# Substitutions in a minibinder against a SpoVG family protein

The target is a SpoVG family protein from Desulfurobacteriaceae.

Target sequence: MNKKELERLPVRNIEVTEVKIYPFDTTGIGGNVKAVASIKLNDILEIKDIKIVYSNNGYFIQMPSKKTRTGEFVPVVNPLNKNLYLHIRRKILDAYKCAMRKYDEKINSGT

Starting binder sequence: DPEFENAEDMLIFAAQLLSRIDSSGLSRRRKRRLYRRLHRATRMLRRDLRRGERMLNRFIRRAIRELQ

Folding the sequences together gives this model.
Amino acid sequence: MNKKELERLPVRNIEVTEVKIYPFDTTGIGGNVKAVASIKLNDILEIKDIKIVYSNNGYFIQMPSKKTRTGEFVPVVNPLNKNLYLHIRRKILDAYKCAMRKYDEKINSGT
Amino acid sequence: DPEFENAEDMLIFAAQLLSRIDSSGLSRRRKRRLYRRLHRATRMLRRDLRRGERMLNRFIRRAIRELQ
């Protein structure tokens, strides 16, 4: 019996299986953050507090970070594979575009 | 409780609380009430920054309490 088979996680590939978008607009107060997002990887790992940021070069995502004592921001989640980063970014930005059409509808239905 | 240097940081933190509210065991009615409070606070920031900040602070305190 292969010893590693008993220790394997129930995944073969990393996939984004859920994206939730929480749109808001900080440009009215001088900010550039457009939404907060959360994702699930293979329905077994959730990453919260991802920011969607608009810049002169377009939209990008910013992984959860913490501020050090020296004031620097250090990411606490790092996609170390370029294709994983691009996959996550694409999934989030596609969901963001969809959510923008529904933003007012969600707020009104929450009344 | 977190301290905030500006209104954008407050709003980002409040938006991060939305994901926790959404995944919580709170009823749909309670979730909807919290969403409405955030929406009102966000609208106020454009008209009156200081009042909007106070409304955001109240939302944050209420949401944290509800999530306990």

All structures here are computed rather than measured, so every effect on binding is a prediction.

## Trial 1: Asp22→His

Asp22→His, in the binder's first helix, is predicted to weaken binding relative to the starting design. Asp22 forms a salt bridge with target Lys20 and both hydrogen-bonds to and rests against target Tyr22. With histidine, the binder has no reliable modeled placement. A likely reason is that the mostly neutral ring cannot replace a negative charge beside the lysine.

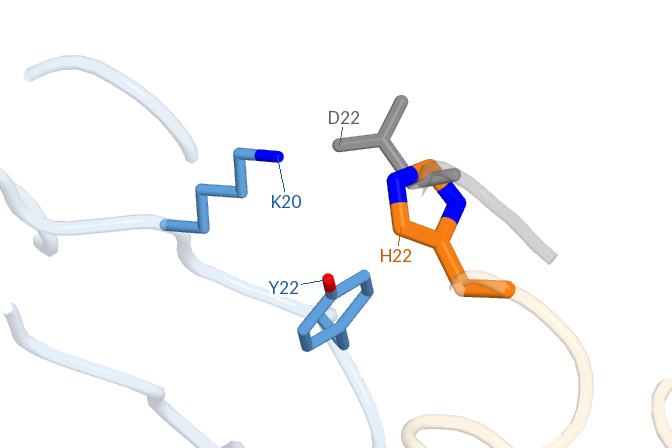
Asp22→His beside target Lys20 and Tyr22, with the old side chain in gray, the new one in orange and target residues in blue. In every panel, a dashed line is a polar contact in that particular model; some don't hold up in repeat predictions, and the text doesn't count them.

## Trial 2: Asp22→Met

Asp22→Met also ranks lower, again without a dependable pose. Methionine could in principle lie against target Tyr22, but it offers Lys20 no charge. Both replacements point to the value of the carboxylate, and Asp22 stays.

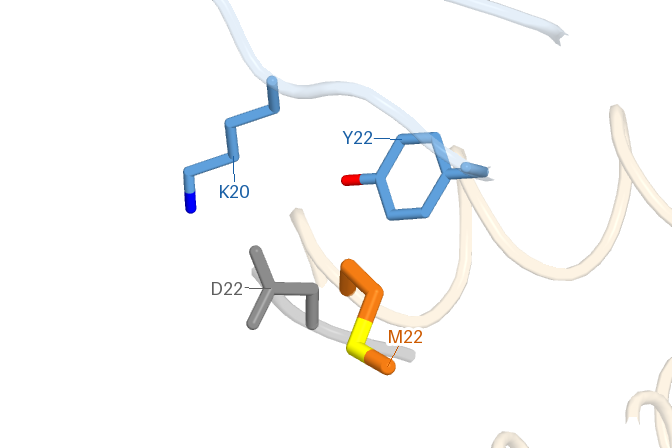
Asp22→Met with target Lys20 and Tyr22.

## Trial 3: Ser23→Tyr

Ser23→Tyr is computed to be unfavorable. This first-helix serine only grazes target Lys48, and the tyrosine variant cannot be placed with confidence. A position with little contact may still lack room for an aromatic ring.

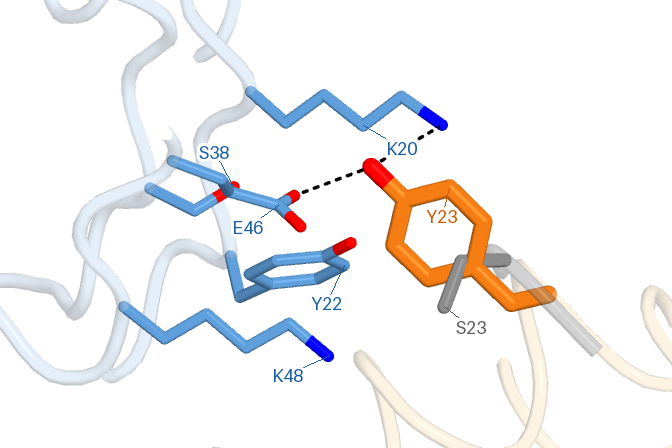
Ser23→Tyr with nearby target residues, including Lys20, Tyr22 and Lys48.

## Trial 4: Ile12→Phe

Ile12→Phe is predicted to be deleterious. From the first helix, Ile12 nestles against target Val33 and Lys51, whereas phenylalanine leaves the binding mode uncertain. Both side chains are hydrophobic, so the difficulty is probably size or shape.

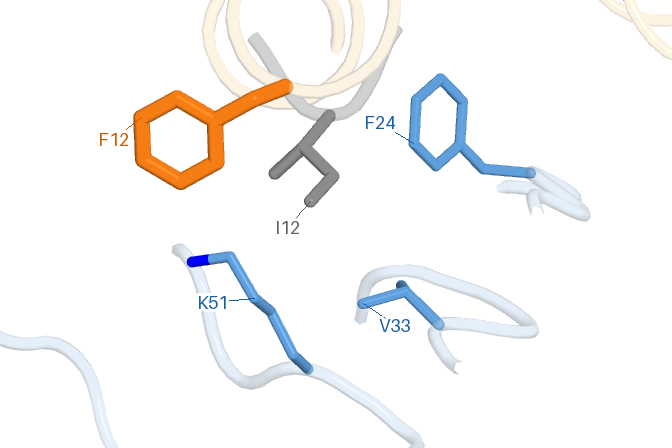
Ile12→Phe with target Phe24, Val33 and Lys51.

## Trial 5: His39→Ile

His39→Ile, in the second helix, ranks far higher and becomes the best design so far. Neither residue keeps a steady contact with the target, although binder Arg20 gains packing against target Lys48. The contacts do not readily explain so large a gain. Isoleucine may act indirectly, perhaps by settling the binder's own helices.

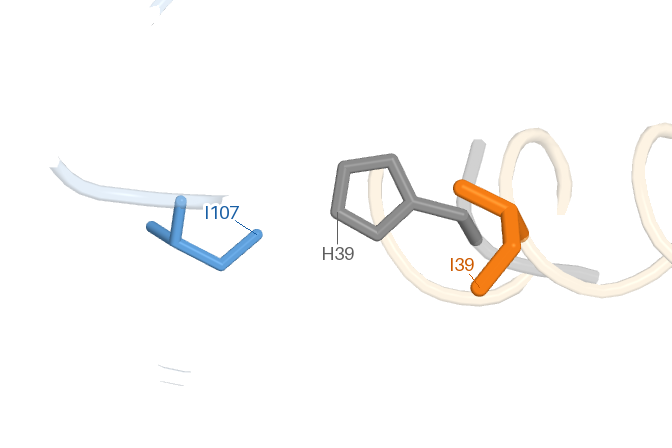
His39→Ile with target Ile107.

## Trial 6: Ala15→Phe

Ala15→Phe is predicted to weaken binding greatly compared with the Ile39 design. The alanine methyl, on the first helix, fits against target Phe24 and Val36. No convincing pose emerges with phenylalanine, which suggests that the helix lies too close to the target here to admit a ring.

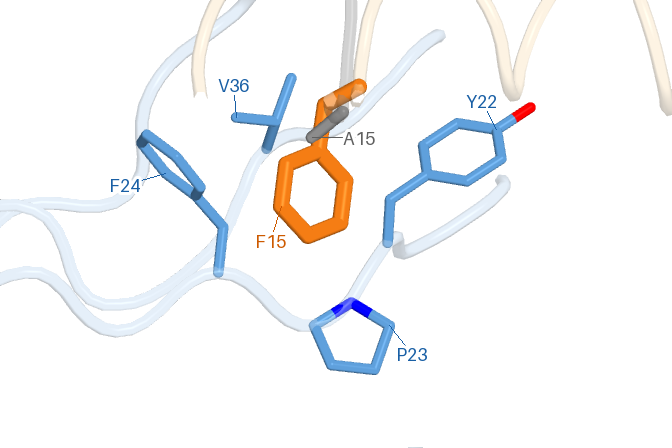
Ala15→Phe with target Tyr22, Pro23, Phe24 and Val36.

## Trial 7: Ala7→Lys

Ala7→Lys ranks lower than the best design so far. Either residue, early in the first helix, touches target Ile29. The variant even gains contacts elsewhere, including a salt bridge from binder Glu5 to target Lys67, so the contacts do not account for the drop. Placing a charge beside the hydrophobic isoleucine may carry a cost.

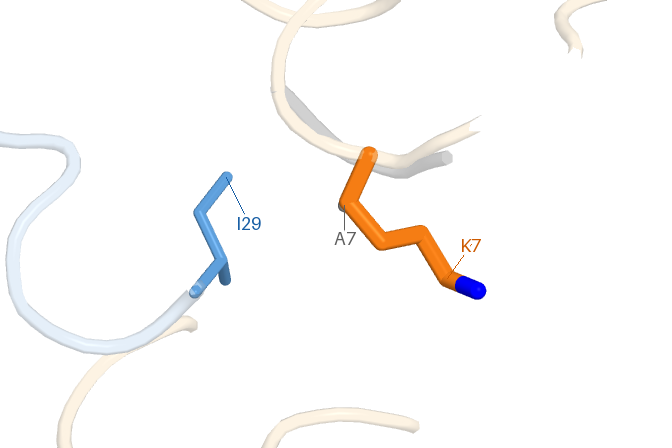
Ala7→Lys with target Ile29.

## Trial 8: Arg46→Trp

Arg46→Trp is computed to be strongly unfavorable. Arg46 reaches from the second helix to a target loop, pairing with Asp25 and lying against Thr27. The tryptophan variant has no trustworthy placement. The lost charge, the bulky indole or both could be responsible, and this trial alone cannot separate them.

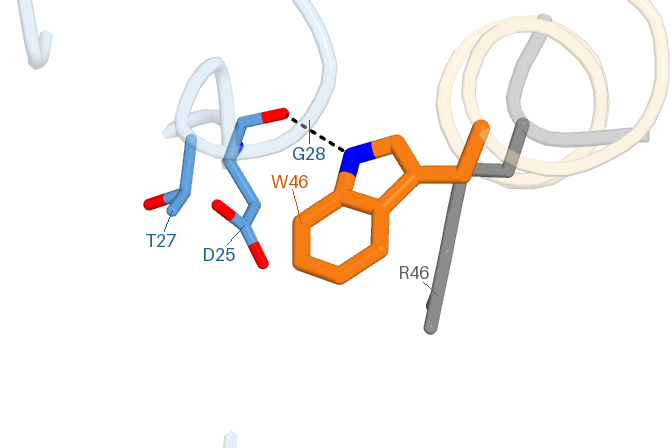
Arg46→Trp with target Asp25, Thr27 and Gly28.

## Trial 9: Thr42→Asn

Thr42→Asn is predicted to strengthen binding greatly and is carried forward with Ile39. The second-helix threonine only brushes target Asp25, while asparagine settles against target Phe24. Binder Glu8 and Leu11 pick up contacts with target Thr26. Meanwhile, Glu8 loses its hydrogen bond to the target Val33 backbone, and binder Arg46 loses its salt bridge to Asp25. The small polar amide may suit this loop better than the beta-branched threonine does.

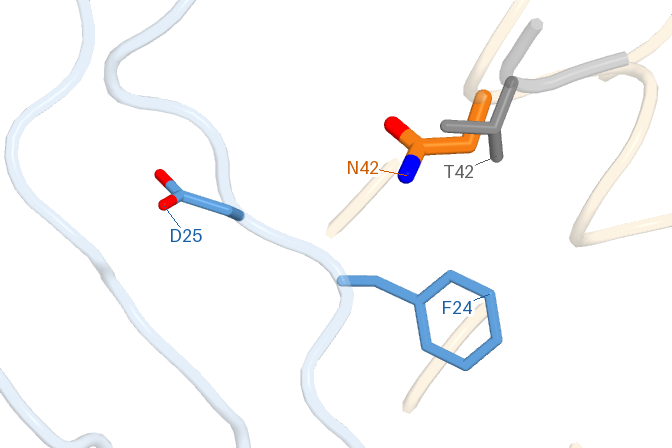
Thr42→Asn with target Phe24 and Asp25.

## Trial 10: Tyr35→Glu

Tyr35→Glu is predicted to be beneficial and joins Ile39 and Asn42 in the best design so far. This second-helix tyrosine makes only glancing contact with target Tyr22, and glutamate has no persistent target partner.

Elsewhere, binder Ala7 gains contact with target Ile29, and binder Glu8 returns to target Val33, packing against it and hydrogen-bonding to its backbone. The Glu8 and Leu11 contacts with target Thr26 disappear. The benefit seems indirect, possibly because a negative charge stabilizes this arginine-rich helix.

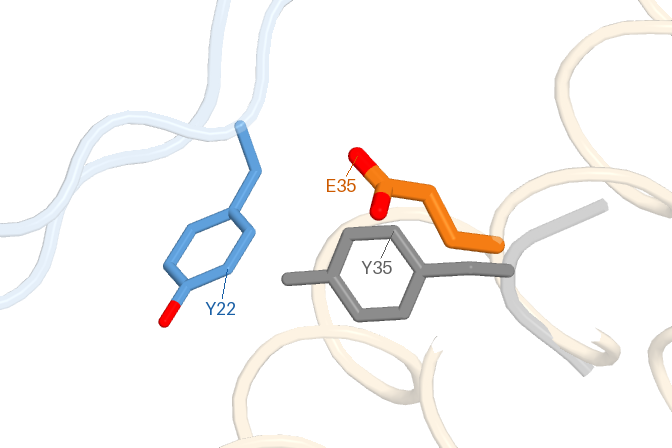
Tyr35→Glu with target Tyr22.

## Trial 11: Ala7→Met

Ala7→Met is predicted to be neutral, so alanine stays. Methionine keeps the contact with target Ile29, which binder Leu11 now touches too. A longer nonpolar side chain apparently fits without adding much.

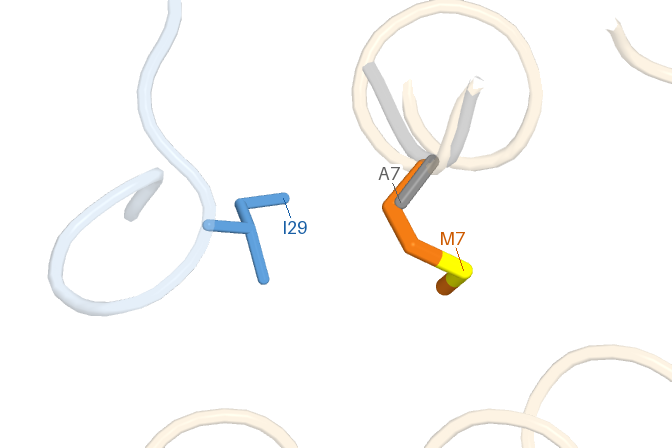
Ala7→Met with target Ile29.

## Trial 12: Arg46→Pro

Arg46→Pro ranks about level with the best design so far and is not adopted. In that design, Arg46 again pairs with target Asp25 and lies against Thr27. Proline touches target Gly28 instead, while binder Ile12 gains contact with target Phe24 and binder Ala7 parts from target Ile29.

The salt bridge therefore looks dispensable. Proline and tryptophan both remove the charge, so bulk is the likelier explanation for the tryptophan result.

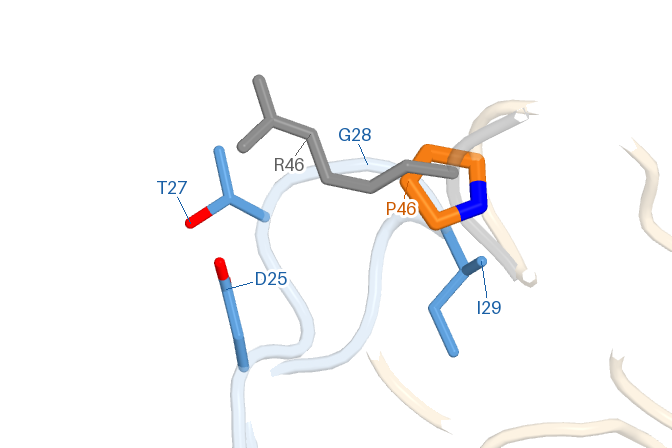
Arg46→Pro with target Asp25, Thr27, Gly28 and Ile29.

## Trial 13: Asn42→Leu

Asn42→Leu ranks far lower. In the best design so far, Asn42 rests against target Asp25 and hydrogen-bonds to its backbone. Leucine is similar in size, but its side chain cannot form that bond, and it contacts target Tyr103 instead.

Binder Arg43 now meets target Gly110, while binder Leu45 and Arg46 lose their packing against target Ile29 and Thr27, respectively. The amide plausibly holds the second helix against the loop, with a reach and geometry that threonine's hydroxyl also lacks.

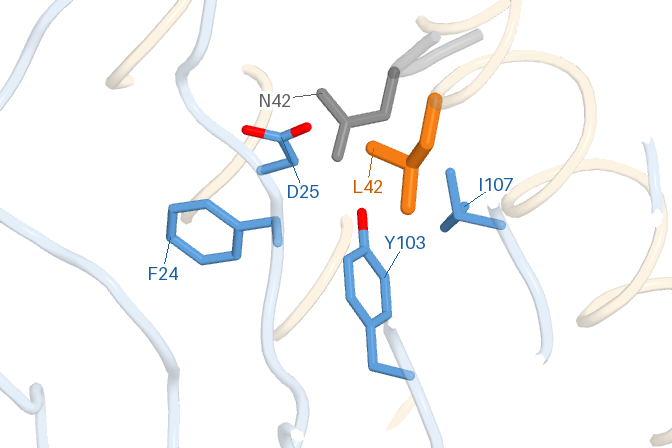
Asn42→Leu with target Phe24, Asp25, Tyr103 and Ile107.

## Trial 14: Ala7→Phe

Ala7→Phe leaves predicted binding essentially unchanged and is not kept. The ring contacts target Ile29 as alanine does, and binder Ile12 gains contact with target Phe24. Since methionine and phenylalanine are both tolerated, lysine's penalty probably comes from charge rather than size.

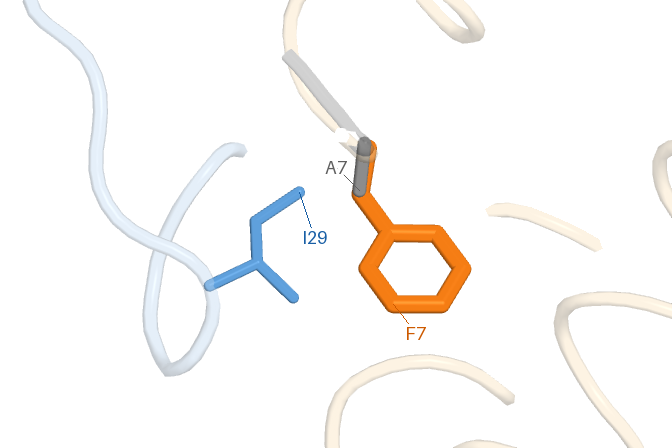
Ala7→Phe with target Ile29.

## Trial 15: Arg20→Leu

Arg20→Leu, in the first helix, is predicted to be deleterious. Leucine preserves the packing against target Lys48 but gives up the salt bridge to target Asp49. Binder Glu8 also trades its hydrogen bonds to the target Asn32 and Val33 backbone for packing against Thr26, Ile29 and Gly30, and binder Ala7 loses touch with Ile29. Packing seems a poor replacement for these polar contacts.

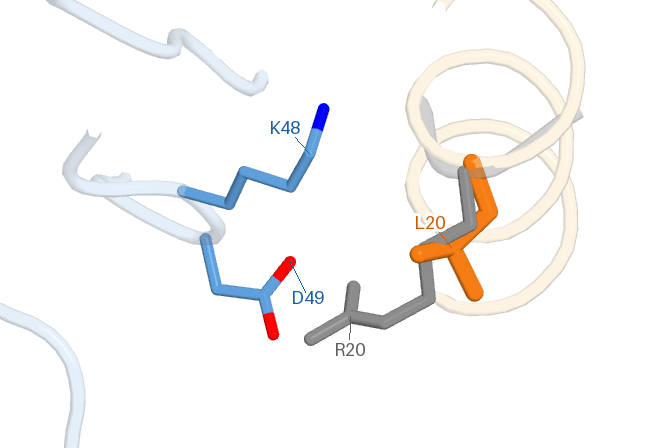
Arg20→Leu with target Lys48 and Asp49.

## Trial 16: Leu49→Val

Leu49→Val, in the third helix, is computed to be neutral, and leucine remains. Leucine only skims target Ile29, whereas valine packs against it. As at binder position 7, more nonpolar contact with this residue brings no evident benefit.

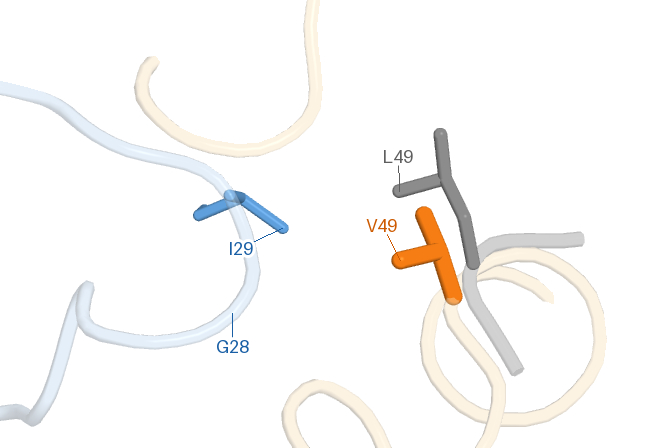
Leu49→Val with target Gly28 and Ile29.

## The final design: Tyr35→Glu, His39→Ile and Thr42→Asn

The best design overall carries these three second-helix substitutions. It ranks far higher than the starting design, and its interface is predicted with confidence.

Final binder sequence: DPEFENAEDMLIFAAQLLSRIDSSGLSRRRKRRLERRLIRANRMLRRDLRRGERMLNRFIRRAIRELQ

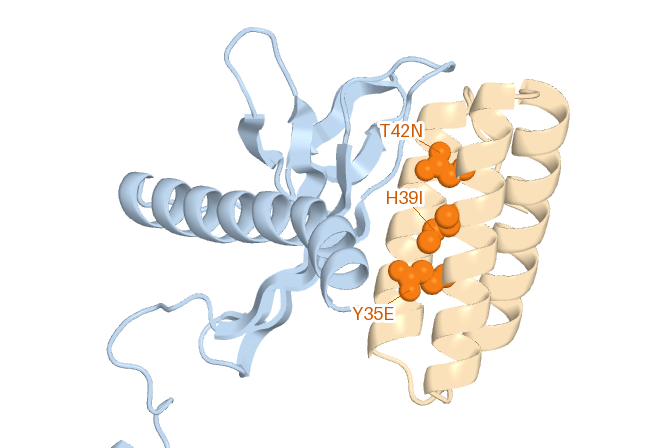
The final complex, with the target in pale blue, the binder in pale orange and the side chains from Tyr35→Glu, His39→Ile and Thr42→Asn as orange spheres.

## What this target wants from a binder

The predictions favor a first helix with compact nonpolar residues, Ile12 and Ala15, against target Val33, Phe24 and Val36. Binder Leu11 and Leu18 extend this face over target Phe24 and Tyr22, though neither is varied here. Complementary charges are favored further along, with Asp22 facing target Lys20 and Arg20 facing target Asp49.

On the second helix, the predictions favor Asn42, whose amide reaches the backbone of target Asp25. They also favor Ile39 and Glu35, although neither steadily touches the target. Binder position 7 accepts nonpolar side chains of varied size, position 46 arginine or proline, and position 49 leucine or valine.

The predictions disfavor the bulky aromatics tried at binder positions 12, 15, 23 and 46, lysine at 7, leucine at 42, and removal of the charge at 20 or 22.